# Nanobody variants against ribosomal protein eL30

A glutamate projecting from a helix, beside hydrophobic side chains and an exposed strand edge, marked the site on large ribosomal subunit protein eL30 from Methanobrevibacter smithii. Every structure and binding change described here was computed, and none was checked by measurement.

Target sequence: MMDVDRSIRVAVDTGDVTLGSEKSIQSLKLGKGQLVIVAANTPKDIVEDVEYYTNLSDIPSYTYEGSSVELGSVCGKPFTVATLIVNDPGDSTILDDLR

Starting nanobody: EVQLVESGGGLVQPGGSLRLSCAASGFNLGFHSMSWVRQAPGKGLEWVATIGNLLSTTDYVDSVKGRFTISRDNAKKSLYLQMNSLRAEDTAVYYCAKNVNRDALGREDYRGQGTLVTVSS

Backbone model:
């Protein structure tokens, strides 16, 4: 059974995860990153950019089934996270689970 | 391993219709944009259509707008291209692709063997 919340948290704790939509889009424009996750309430214009740049760079993307408040909590942060990009999953199996 | 298998091509008269299918395996179709590209005899690759995975945004090359419809069924791991009002210039081998950079066609990491569509009287 895949536990997406746990897989995200392990990546944040042990790997290299960029939190925030602006920072994530900047990384995507440079062709960097291994996986992008958007919260369910992420603004449409941001999701359009993620969809566009992940297509150009062959990076998988995924909509988290929860709000940016919930995603922020999953990441262990006191702030909302609408978009994140996994650069290095560390000990997380999240990249393997999304193949 | 990523595999893409196209089917549904054939011989059809001008004005006819065909539905192409692409069976995907080895990856989760729902996590990637998917595209159709084609290659007419003696010509280079041409991007035809793309469907996004987050918003299901569709985009088409101008020459097929209003005639072709791209769709996907993530549960069946399939990508489709409904082609209506076919013309002779649509004759080509059609390929599905995981993602595509329209500015660098031919660099798609994963593309199937293709399915031939011939539009002829």

Numbering runs sequentially along each chain, without an antibody scheme. Initially, the binder's CDR2 loop hydrogen-bonded to that glutamate, target Glu51, while CDR1 paired with the backbone of target Ser61 and CDR3 met target Asn55 and Asp58. Each step made swaps in the best design so far and was judged against it.

Step 1. F31N, H32F and S33Q changed CDR1, where Phe31 had touched target Ser61, Tyr62 and Leu98, His32 target Pro60, and Ser33 target Asn55. The computed verdict was beneficial, and all three were carried forward. Binder Asn31 kept the Ser61 pairing and bonded to the backbone of target Leu98, Phe32 added target Ile59, and Gln33 hydrogen-bonded to target Asn55. The added bonds and packing probably helped, though no swap was isolated.

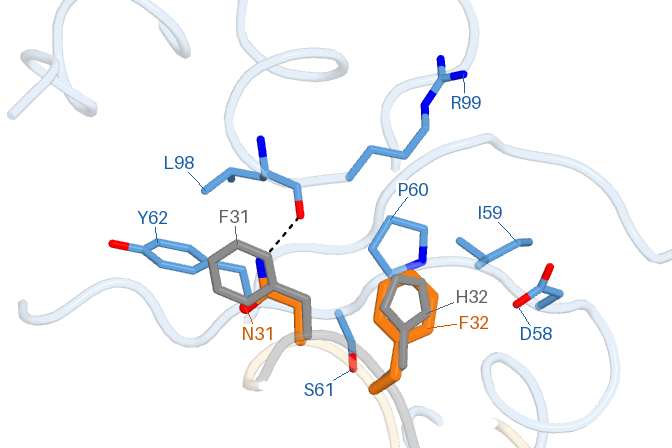
F31N and H32F near target Ile59, Pro60, Ser61 and Leu98, with old side chains gray, new ones orange and target residues blue. Dashes in these pictures mark polar contacts in a single prediction; only those that persist from model to model count as bonds in the text.

Step 2. A104N and L105P replaced CDR3 residues that had no lasting target contact. Predicted binding worsened. Neither new residue engaged the target, and binder Gln33 traded its bond to target Asn55 for one to the Glu51 backbone. Proline may have constrained the loop, but the contacts gave no clear explanation.

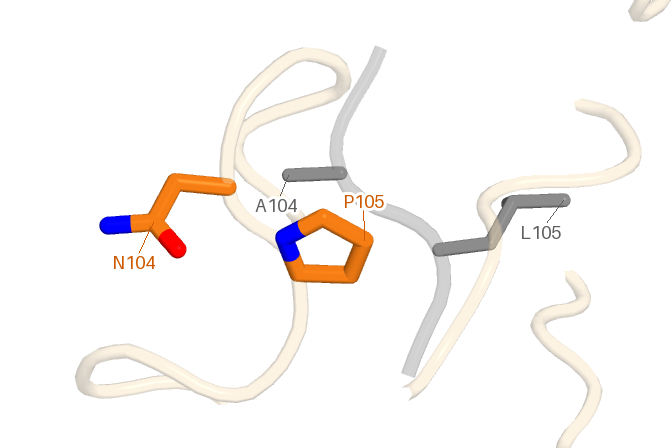
A104N and L105P, with no target residue near enough to draw.

Step 3. F32Y, Q33S and L54H altered CDR1's contacts with target Ile59, Pro60 and Asn55, plus a CDR2 leucine nestled among target Val47, Val50, Glu51, Ser61 and Tyr62. Affinity was expected to decrease. Binder His54 bonded to target Ser61 and Thr63 but left Val50, while CDR1 lost Ile59 and the Asn55 hydrogen bond. New polar bonds apparently did not repay these losses.

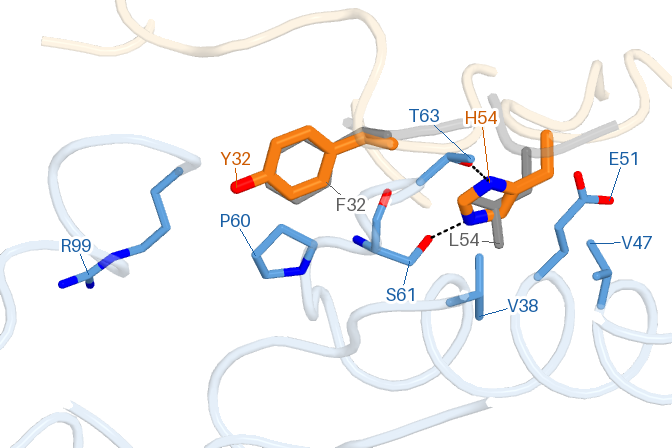
L54H and F32Y with target Val47, Glu51, Pro60, Ser61 and Thr63.

Step 4. L29I, Q33T and D109A replaced a leucine without steady contact, the glutamine bonded to target Asn55, and a CDR3 aspartate near target Asp58. They appeared to impair binding in the model. The like-charge pairing vanished, but binder Thr33 only rested against target Asn55, perhaps being too short to bond with it.

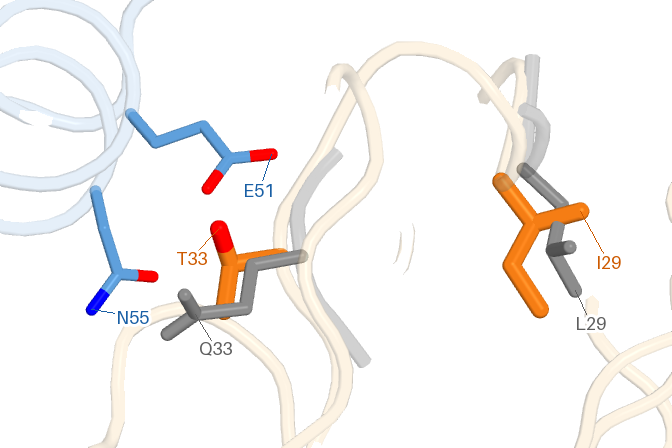
Q33T and L29I with target Glu51 and Asn55.

Step 5. G52H and K98D changed a CDR2 glycine that grazed target Glu51 and the CDR3 lysine salt-bridged to target Asp58. Once introduced, they severely impaired predicted binding. Binder His52 pressed on target Glu51 and Asn55, binder Asp98 found no partner, and the nanobody shifted. The lost salt bridge was a likely cause, although histidine's bulk could have contributed.

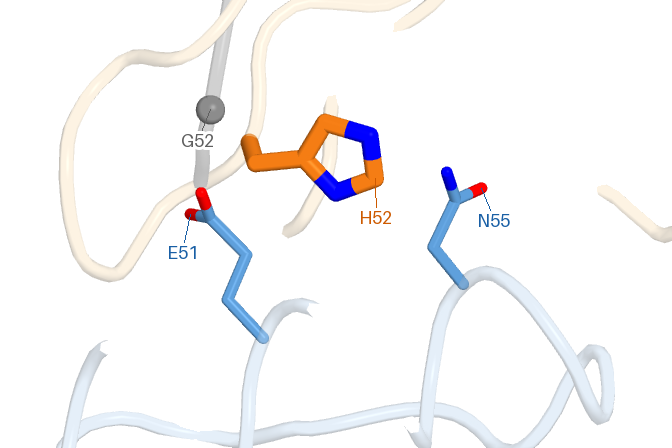
G52H beside target Glu51 and Asn55.

Step 6. Q33D and D109S replaced the partner of target Asn55 and the aspartate near target Asp58. The modelled association was far weaker than in the best design so far. Binder Asp33 still bonded to target Asn55 but put a negative charge beside Glu51. That repulsion plausibly outweighed any relief at position 109.

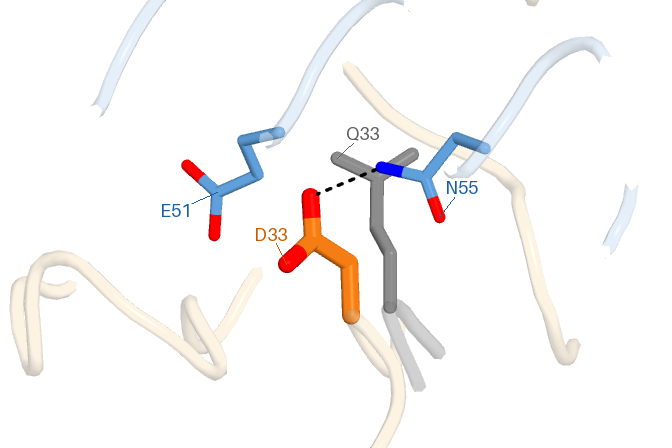
Q33D beside target Glu51 and Asn55.

Step 7. F32I, G52H and N53F changed the ring on target Ile59 and Pro60, the glycine near target Glu51, and the CDR2 asparagine bonded to target Glu51 and Ser61. The computed verdict was strongly detrimental. The binder could not be placed reliably, so crowding in CDR2 and loss of the asparagine's bonds were only possible explanations.

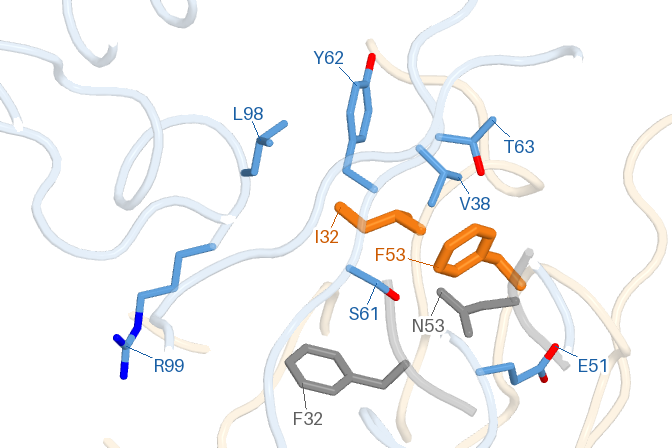
N53F and F32I with target Glu51, Ser61, Tyr62 and Leu98.

Step 8. N28W and L55S replaced a CDR1 asparagine bonded to the backbone of target Asp97, Leu98 and Arg99, and a CDR2 leucine lying across target Lys44, Val47, Glu48 and Glu51. Predicted binding worsened sharply. No trustworthy arrangement emerged; serine may have been too small to cover the helix, but its effect was not separated from tryptophan's.

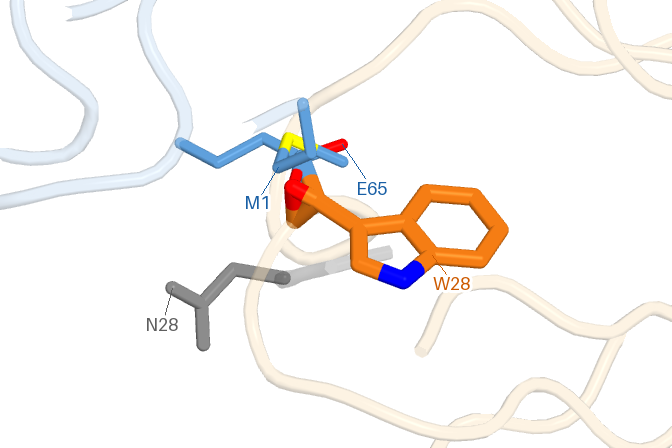
N28W, with the old binder laid onto the new pose, near target Met1 and Glu65.

Step 9. Q33S and N53I removed the amides that bonded to target Asn55 and Ser61, respectively. Affinity was expected to fall steeply. The binder's placement was again uncertain. Isoleucine's side chain cannot hydrogen-bond, which suggested a poor match for the strand edge, though shortening residue 33 may also have mattered.

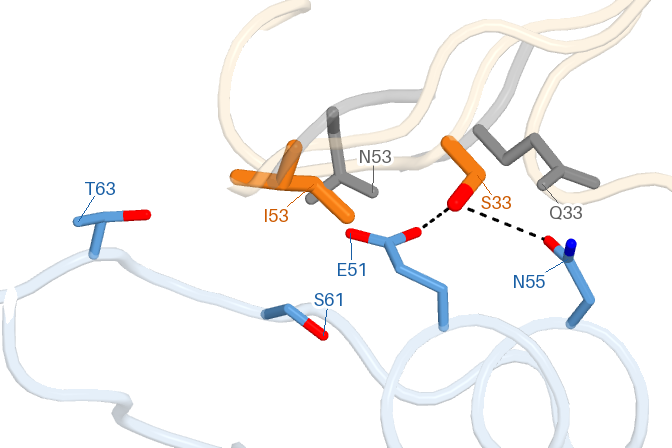
N53I and Q33S with target Glu51, Asn55, Ser61 and Thr63.

Step 10. N31D, S56G and D109S changed the asparagine bonded to target Ser61 and Leu98, a CDR2 serine brushing target Glu51, and the aspartate near target Asp58. They appeared to impair modelled binding greatly. Binder Asp31 kept the strand pairing but lost the bond to target Leu98, possibly because aspartate lacks a side-chain donor. CDR1 also lost target Ile59 and its bond to Asn55.

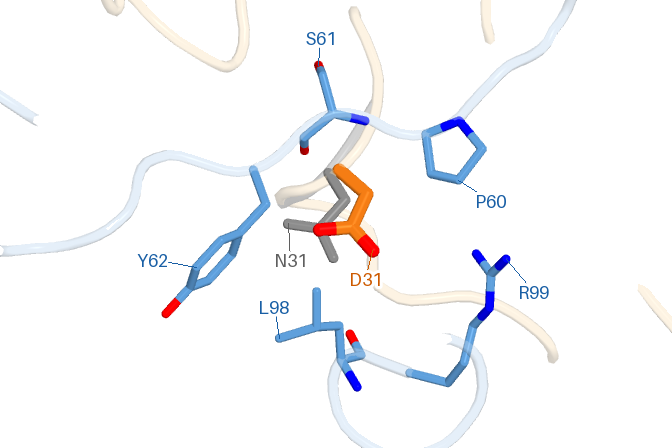
N31D with target Pro60, Ser61 and Leu98.

Step 11. L54H and N99H replaced the leucine seated by target Val47, Val50 and Tyr62, and a CDR3 asparagine that touched target Asn55 and bonded to Asp58. In this binder, they were predicted to impair binding severely. The nanobody shifted, His54 left target Val50 and Tyr62, and His99 touched only target Pro60. Disturbing two anchors together probably explained the drop.

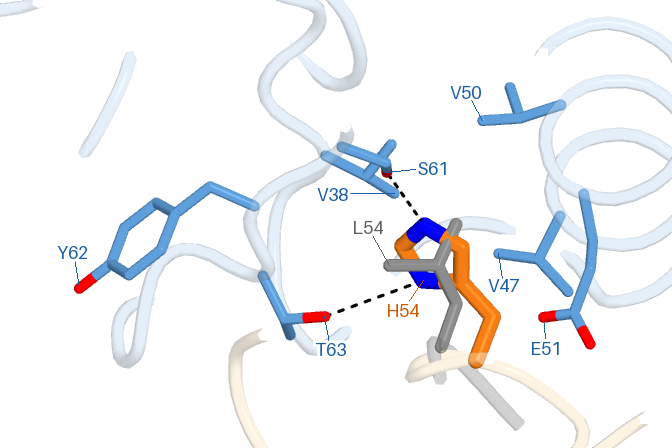
L54H among target Val47, Val50, Glu51, Ser61 and Thr63.

Step 12. G52T and A104N changed the glycine that skimmed target Glu51 and a CDR3 alanine without a steady partner. The computed association was stronger than in the best design so far, and both swaps were kept. Binder Thr52 packed against target Glu51 and hydrogen-bonded to it, while binder Asn104 only grazed target Asn55. A small hydroxyl-bearing residue suits a carboxylate, making threonine the likelier, though unproven, contributor.

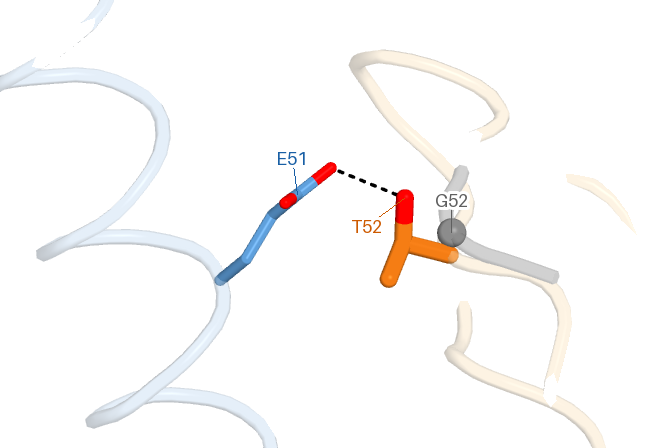
G52T beside target Glu51.

Step 13. N31G and N101G replaced one asparagine touching target Pro60, Ser61 and Leu98, and another, in CDR3, that scarcely reached target Asn55. The predicted verdict was beneficial, and both were carried forward. Binder Gly31 kept only the backbone pairing with target Ser61, and Gly101 had no stable contact. The contacts did not explain the gain; glycine may have eased loop strain.

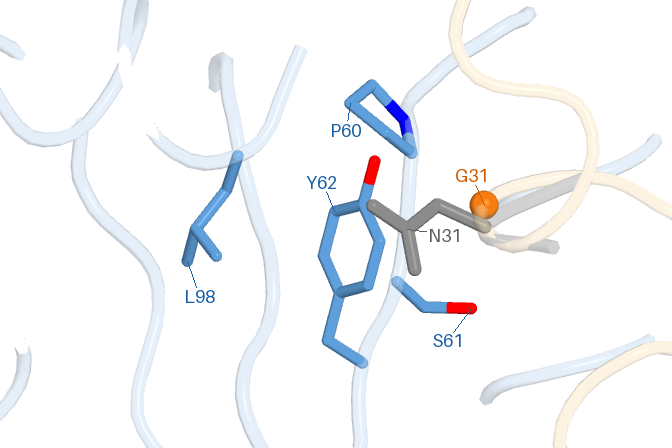
N31G with target Pro60, Ser61, Tyr62 and Leu98.

Step 14. N28S, L55Y and Y110A changed the asparagine now touching target Tyr62, Leu98 and Arg99, the leucine across the target helix, and a CDR3 tyrosine bonded to target Asp58. Modelled binding worsened greatly. Binder Ser28 kept similar partners, but Tyr55 left most of the helix for the backbone of target Ala40 and Thr42, and Ala110 lost target Asp58. Either loss could have been responsible.

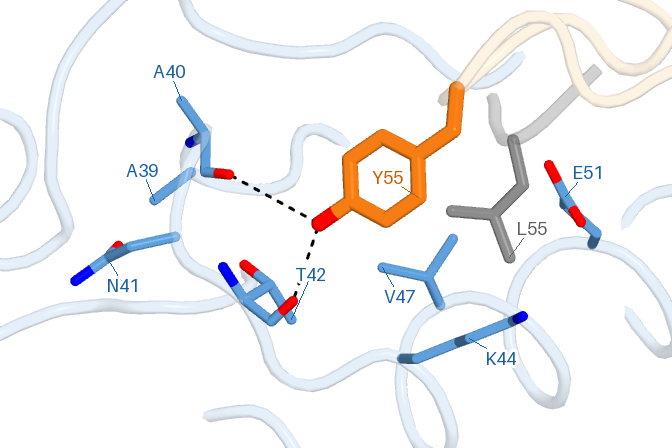
L55Y with target Ala40, Thr42, Lys44 and Val47.

Step 15. N28W and L55R replaced the same asparagine by the target's C-terminus and the same leucine on its helix. Affinity was expected to stay about level, and neither swap was kept. Binder Trp28 lay against target Pro60, Tyr62, Leu98 and Arg99. Binder Arg55 retained target Val47 and bonded to Thr63 and the backbone of Ala39, Ala40 and Thr42. These gains may have offset the reduced helix packing.

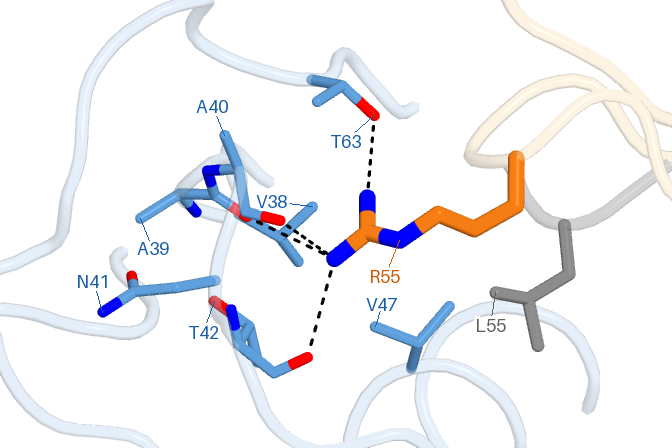
L55R with target Ala39, Ala40, Thr42, Val47 and Thr63.

Step 16. N28Y, F32S and N53T changed residues touching, respectively, target Tyr62 and the C-terminus, target Ile59 and Pro60, and target Ser61. They appeared to impair predicted binding. Binder Tyr28 touched only target Leu98, Ser32 disengaged, and Thr53 held the side chain of target Ser61 but not its backbone. The thinner hold along this stretch was the likely cause.

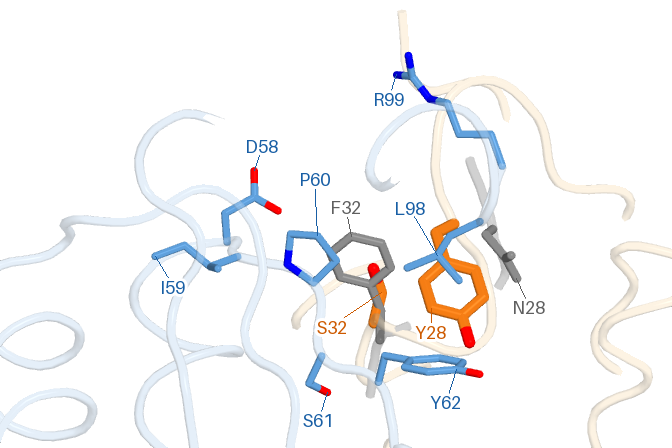
N28Y and F32S with target Ile59, Pro60, Tyr62 and Leu98.

Step 17. N28W, G31Q and N99K replaced the asparagine by the target's C-terminus, the glycine paired with target Ser61, and the asparagine bonded to target Asn55 and Asp58. Introduced together, they greatly impaired computed binding. Binder Trp28 and Gln31 stayed engaged, but Lys99 hardly reached target Asp58 despite its opposite charge. Losing the CDR3 bonds probably hurt, as might losing glycine's flexibility.

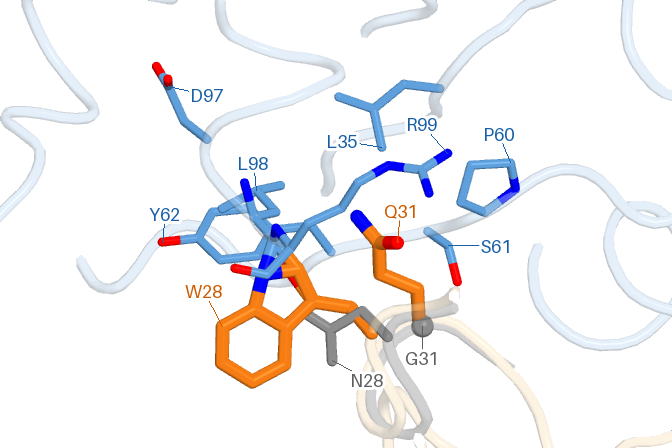
N28W and G31Q with target Pro60, Ser61, Leu98 and Arg99.

The best design overall came from step 13 and was predicted to bind far better than the start. It carried F31G, H32F, S33Q, G52T, N101G and A104N.

Final sequence: EVQLVESGGGLVQPGGSLRLSCAASGFNLGGFQMSWVRQAPGKGLEWVATITNLLSTTDYVDSVKGRFTISRDNAKKSLYLQMNSLRAEDTAVYYCAKNVGRDNLGREDYRGQGTLVTVSS

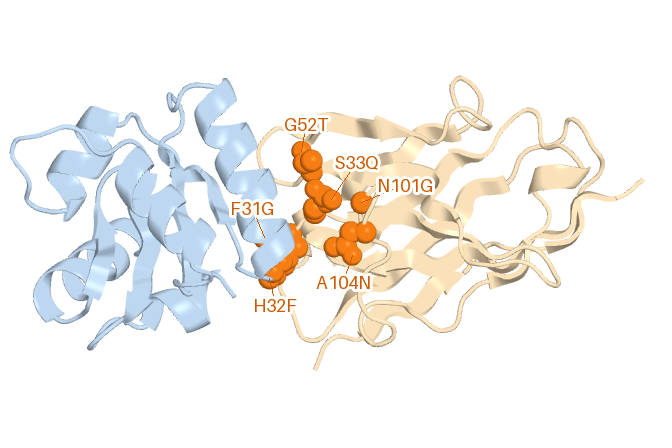
The final complex, with the target pale blue, the binder pale orange and side chains that differ from the start as orange spheres.

Along the target helix, the predictions favored a small hydrogen-bond donor, binder Thr52, against target Glu51, with hydrophobic binder Leu54 and Leu55 around target Val47 and the long, neutral binder Gln33 on target Asn55. At the strand edge, they favored binder Asn53 and the backbone of Gly31 bonding to target Ser61, with binder Phe32 covering target Ile59 and Pro60. Target Asp58 was best served by a positive charge and two donors: binder Lys98, Asn99 and Tyr110. Binder Asn28 held the target's C-terminus, though tryptophan there was tolerated alongside arginine at 55.

The predictions disfavored variants with acidic residues at binder positions 31, 33 or 98, histidine at 52 or 54, hydrophobic residues at 53, serine or tyrosine at 55, or larger side chains at 99. Because every step combined swaps, these preferences remain inferences about individual positions.